The target is a Lacal_2735 family protein from Flavobacteriaceae.

Target sequence: MNKLDNIETHKKRLCKRYKELIEQAYNFRQTDSALSDISEYRAIKLLDKLNRLKYLARENSHVHLNKI

Starting nanobody, numbered sequentially along the chain: DVQLVESGGGLVQAGGSLRLSCAASGFTFSRYVMYWGRQAPGKGREWVSGISIRGRHKAYASSVKGRFTISRDNAKNTLYLQMNNLKPEDTALYYCARTEYDSESGELFVYWGQGTQVTVSS

All structures and binding effects here are computed, not measured, and may be mistaken.

## Variant 1: I53L and E107L

In the binder's CDR2, I53 rests against target A25, Y26 and E40. In CDR3, E107 forms a salt bridge to target K11 and a hydrogen bond to H62, but lies near the acidic E8. With I53L and E107L, the modelled interface improves, making this the incumbent.

The pose shifts, with L53 still against target Y26 and E40, and L107 against K11. Relief of charge repulsion may contribute, though neither mutation is tested alone.

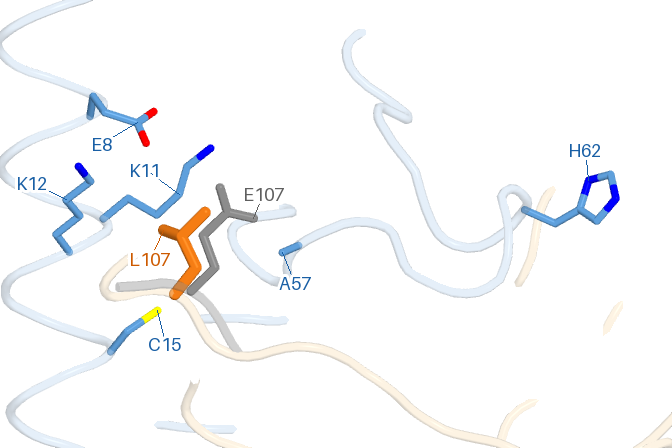
E107L near target E8, K11 and H62, with the old side chain gray, the new one orange and target residues blue. These views use one predicted model apiece and draw its polar contacts as dashes; some don't hold up in repeat predictions, and the text doesn't count them.

## Variant 2: R54S

R54 in CDR2 hydrogen-bonds to target S36 and pairs with E40. R54S is predicted to be helpful and is carried forward.

Serine hydrogen-bonds to target E40 through both backbone and side chain. A compact donor may suit this carboxylate better than a long, flexible arginine, even at the cost of a salt bridge.

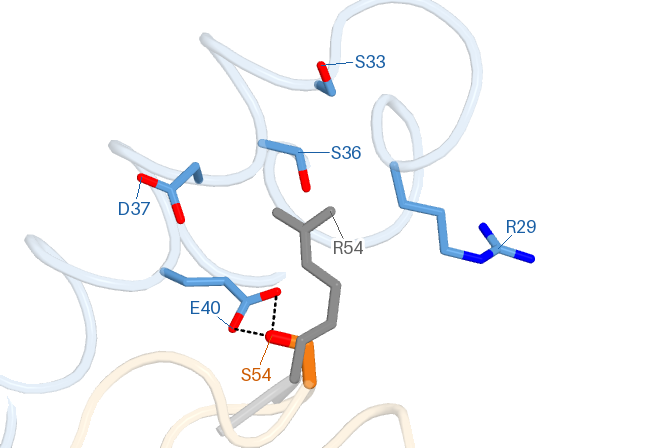
R54S beside target S36, D37 and E40.

## Variant 3: V110A

V110 in CDR3 touches target L56 and makes backbone hydrogen bonds with A57 and E59. V110A is predicted to be harmless but offers no gain, so the incumbent stays.

Alanine only grazes target E59, suggesting that the lost contacts are dispensable.

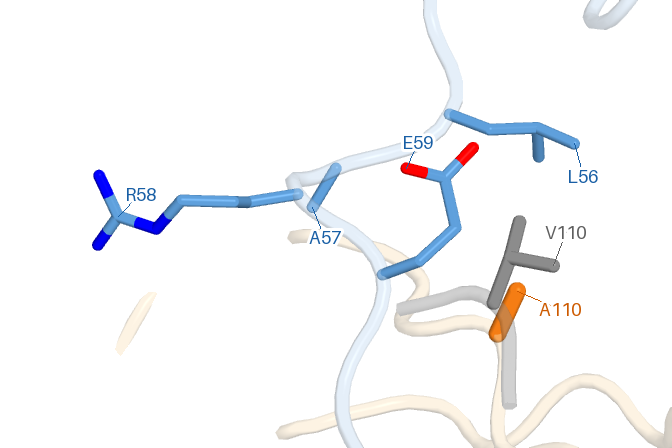
V110A with target L56, A57 and E59.

## Variant 4: Y101F and V110P

In CDR3, Y101 lies against target C15, K16 and K19, while V110 contacts L56, A57 and E59. Y101F with V110P leaves the modelled interface about level, and neither is kept.

Phenylalanine retains target C15 and K19. Proline, which has no backbone NH to donate, merely brushes A57. The tyrosine hydroxyl seems inessential.

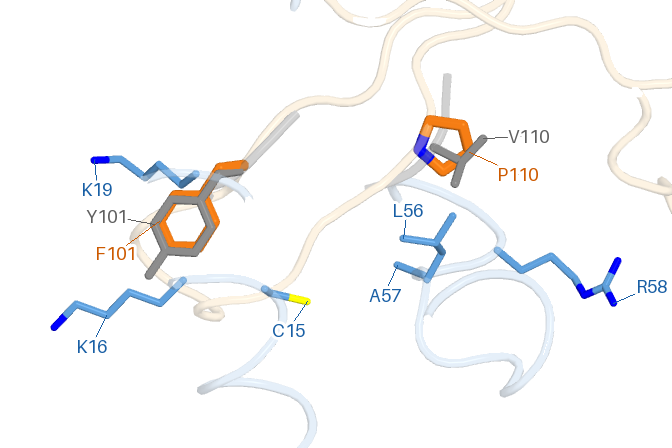
Y101F and V110P with target C15, K16, K19 and A57.

## Variant 5: R31M, L53R and L107D

R31 in CDR1 touches target Y26, L53 touches I22 and Y26, and L107 touches K11. Together, R31M, L53R and L107D are predicted to be very harmful and are discarded.

M31 still meets target Y26, while R53 gains a salt bridge to E40 and D107 to K11 and K12. However, the pose shifts, binder S52 loses its hydrogen bond to target E40, and an acid again sits near E8. These costs may outweigh the new ion pairs.

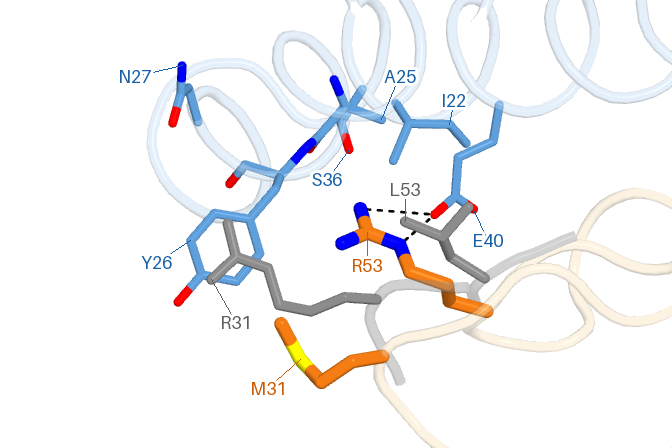
L53R and R31M near target I22, Y26 and E40.

## Variant 6: R31K, S54N and R56P

Binder R31 leans on target Y26, S54 hydrogen-bonds to E40, and R56 in CDR2 forms salt bridges to D37 and E40. The modelled interface deteriorates sharply with R31K, S54N and R56P, so the incumbent stands.

K31 and N54 preserve their predecessors' contacts, but P56 hardly reaches either acid. Lost charge pairing or a constrained loop could explain the result, although the three effects cannot be separated.

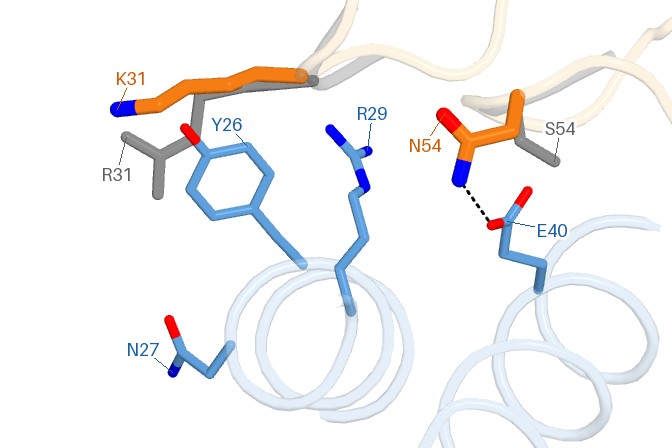
S54N and R31K with target Y26, R29 and E40.

## Variant 7: S30D, T99I and V110A

S30 in CDR1 skims target Y26, and T99 in CDR3 only just reaches Y18, L47 and L56. Binder V110 contacts target L56, A57 and E59. The combination of S30D, T99I and V110A is predicted to be helpful and becomes the incumbent.

In a shifted pose, I99 settles against target Y18 and L47, while D30 and A110 make only glancing contacts. Binder L108 releases target L56 and A57. Better hydrophobic packing is a plausible reason, since V110A alone was neutral, but neither T99I nor S30D is isolated.

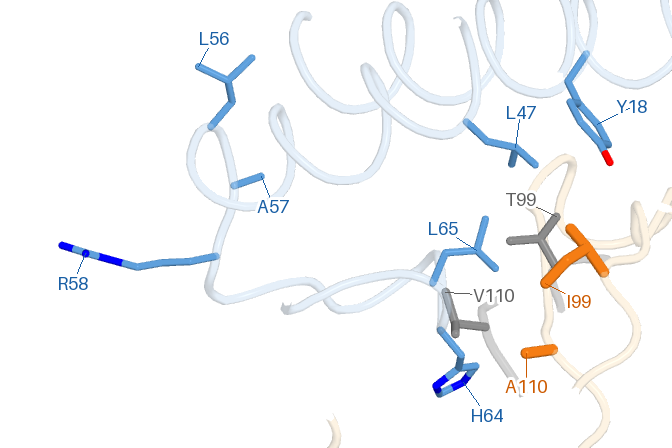
V110A and T99I with target Y18, L47, L56 and H64.

## Variant 8: G55R

G55 in CDR2 lightly touches target E40. G55R is predicted to be severely harmful and is dropped.

Arginine finds no stable partner, and binder L53 loses its backbone hydrogen bond to target E40. Glycine probably permits a loop shape that arginine disturbs.

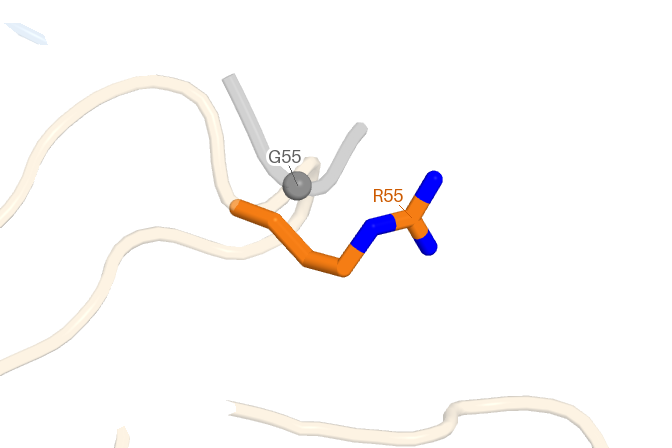
G55R, with no target residue close enough to draw.

## Variant 9: A59D and L108D

A59 in CDR2 grazes target I44, and L108 in CDR3 sits against C15 and Y18. Under A59D and L108D, the modelled interface deteriorates greatly, and both are rejected.

The pose moves and D59 gains a salt bridge to target K45, but D108 has no lasting contact. Aspartate is probably a poor match for the nonpolar patch that leucine covered, though A59D may share the blame.

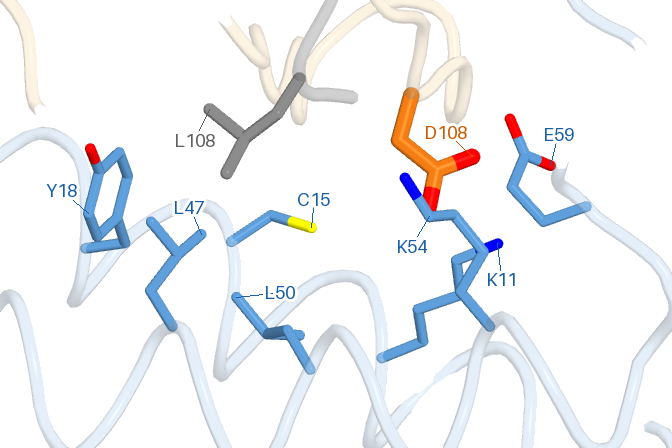
L108D with target residues including C15 and Y18.

## Variant 10: F109D

F109 in CDR3 rests on target H64. F109D is predicted to be harmless, without displacing the incumbent.

In the shifted pose, aspartate brushes target L65 and N66, and framework W47 gains a hydrogen bond to target N51. The aromatic contact with this target loop appears optional.

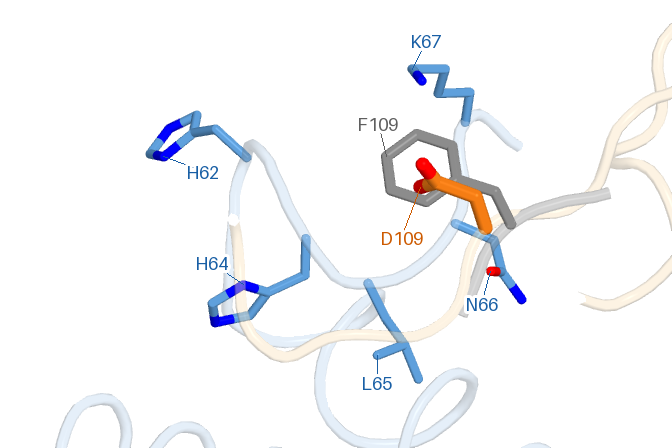
F109D near target H64, L65 and N66.

## Variant 11: K58T

K58 in CDR2 has no consistent target partner. K58T leaves the modelled interface essentially as good as before and is not adopted.

Threonine likewise makes no steady contact, which probably explains the indifference.

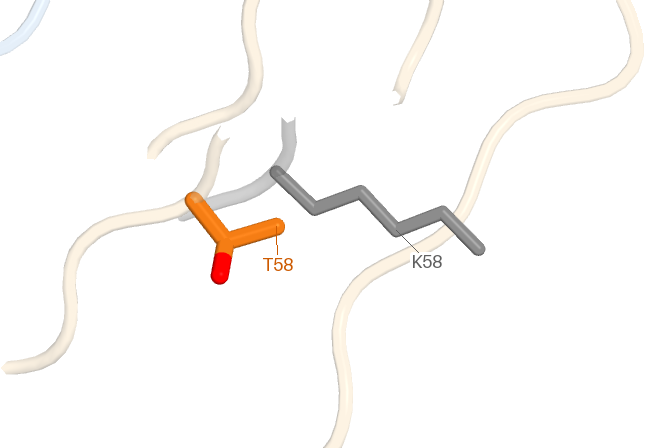
K58T, with no target residue within drawing range.

## Variant 12: S54R, H57Y and L107G

Binder S54 hydrogen-bonds to target E40. H57, also in CDR2, bonds to both the side chain and backbone of target D37 and lies against E40 and Y41. Binder L107 now only skims the target. S54R, H57Y and L107G are jointly predicted to be harmful, and none is kept.

R54 restores its earlier contacts, but R56 loses its salt bridge to target E40. Y57 lacks the bond to the D37 backbone, and G107 scarcely meets C15. A disturbed CDR2 network would fit the earlier preference for S54.

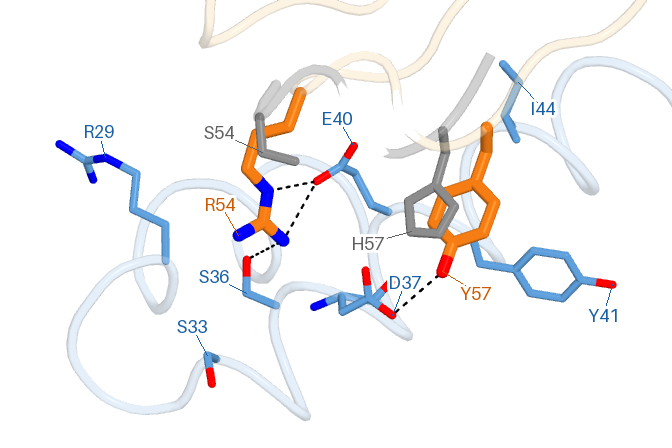
H57Y and S54R with target S36, D37, E40 and Y41.

## Variant 13: S105Y

S105 in CDR3 makes slight contact with target K12. S105Y is predicted to be neutral, so serine stays.

Tyrosine also just grazes K12, so its extra bulk apparently goes unused.

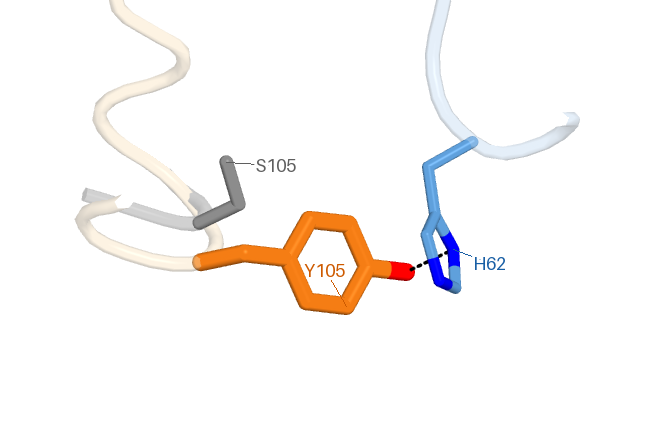
S105Y with target H62.

## Variant 14: K58T and E104S

Neither binder K58 nor E104 in CDR3 steadily contacts the target. With K58T and E104S, the modelled interface neither improves nor deteriorates, and the incumbent remains.

The pose shifts, but T58 only brushes target I44 and S104 stays free. Both positions seem peripheral.

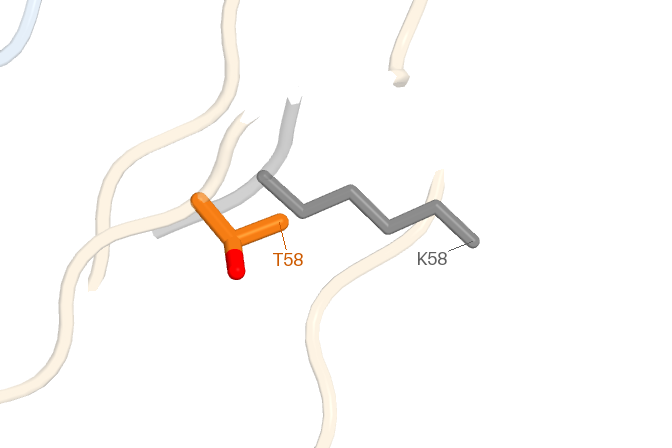
K58T, with no target residue near enough to show.

## Variant 15: S52H and H57Q

In CDR2, S52 hydrogen-bonds to target E40, while H57 engages D37, E40 and Y41. S52H with H57Q is predicted to be highly harmful and is set aside.

No reliable pose emerges, so there are no new contacts to interpret. Crowding or lost hydrogen bonds around the target's acids are possible causes.

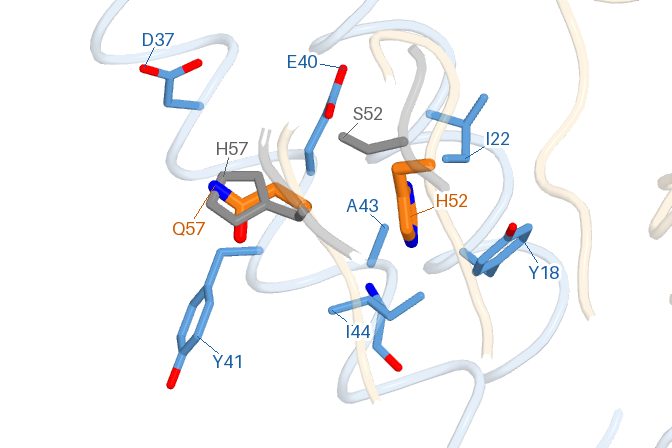
S52H and H57Q with target D37, E40 and Y41.

## Variant 16: R31W and V33F

In CDR1, R31 touches target Y26, and V33 nestles against Y18 and L47. The modelled interface deteriorates markedly with R31W and V33F, leaving the incumbent in place.

W31 hydrogen-bonds to target Y26, and F33 spreads across Y18, I22, E40, A43 and I44. Yet the pose shifts: binder Y35 loses target L47, and binder L53 loses Y26 and its backbone bond to E40. The larger rings may push their neighbours out of position.

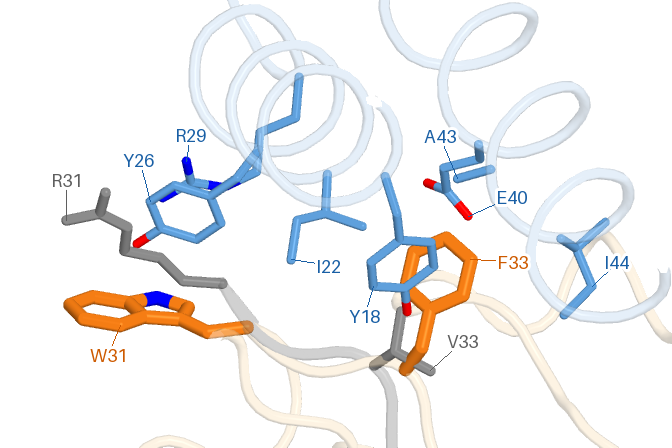
V33F and R31W among target Y18, I22, Y26 and I44.

## Variant 17: L53S

Binder L53 covers target I22 and Y26 while its backbone bonds to E40. L53S is predicted to be harmful, so leucine is retained.

Serine adds a hydrogen bond to target E40 but gives up the packing. As the pose shifts, binder R31 leaves target Y26 and binder S52 loses its bond to E40. A hydrophobic side chain here probably helps seat the loop.

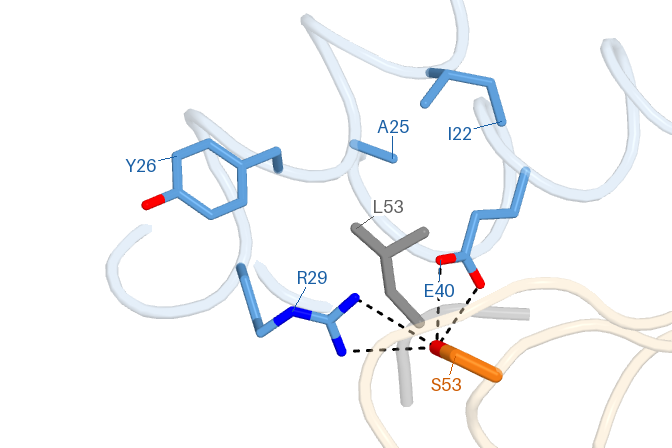
L53S near target I22, Y26 and E40.

## What the target wants

The best design is variant 7, which carries S30D, I53L, R54S, T99I, E107L and V110A. Its interface is confidently modelled and is predicted to be far better than the starting one.

Final sequence: DVQLVESGGGLVQAGGSLRLSCAASGFTFDRYVMYWGRQAPGKGREWVSGISLSGRHKAYASSVKGRFTISRDNAKNTLYLQMNNLKPEDTALYYCARIEYDSESGLLFAYWGQGTQVTVSS

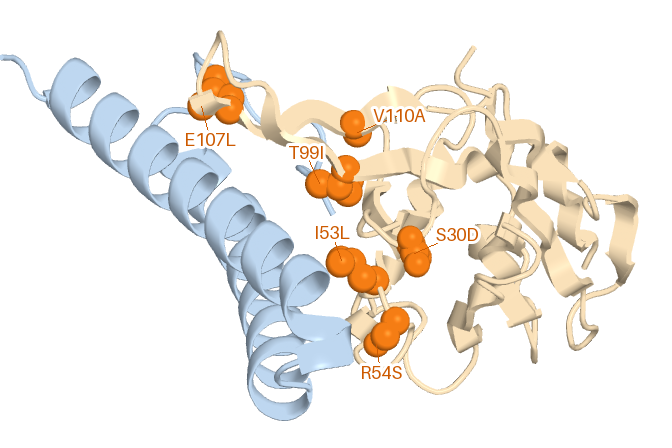
The final complex, with the target pale blue, the binder pale orange and the changed side chains as orange spheres.

The predictions favor a CDR2 fitted closely around target D37 and E40: small hydrogen-bond donors at binder S52 and S54, glycine at 55, a positive R56, and H57 bonding to D37. Of these, only positions 54 and 55 are tested singly.

They also favor moderately sized hydrophobic side chains against the target's helices. Binder L53 covers target I22 and Y26, V33 and I99 meet Y18 and L47, and L108 lies on C15 and Y18. An aromatic ring at binder position 101 rests on target C15 and K19. Binder positions 58, 104, 105, 109 and 110 tolerate the substitutions tried.

The predictions disfavor enlarging the small CDR2 residues or making position 53 polar. Less certainly, because the mutations come in groups, they disfavor proline at 56, large rings at 31 and 33, and acids at 107 and 108. An added salt bridge or hydrogen bond is not expected to help if it unsettles the binder's hold on target E40.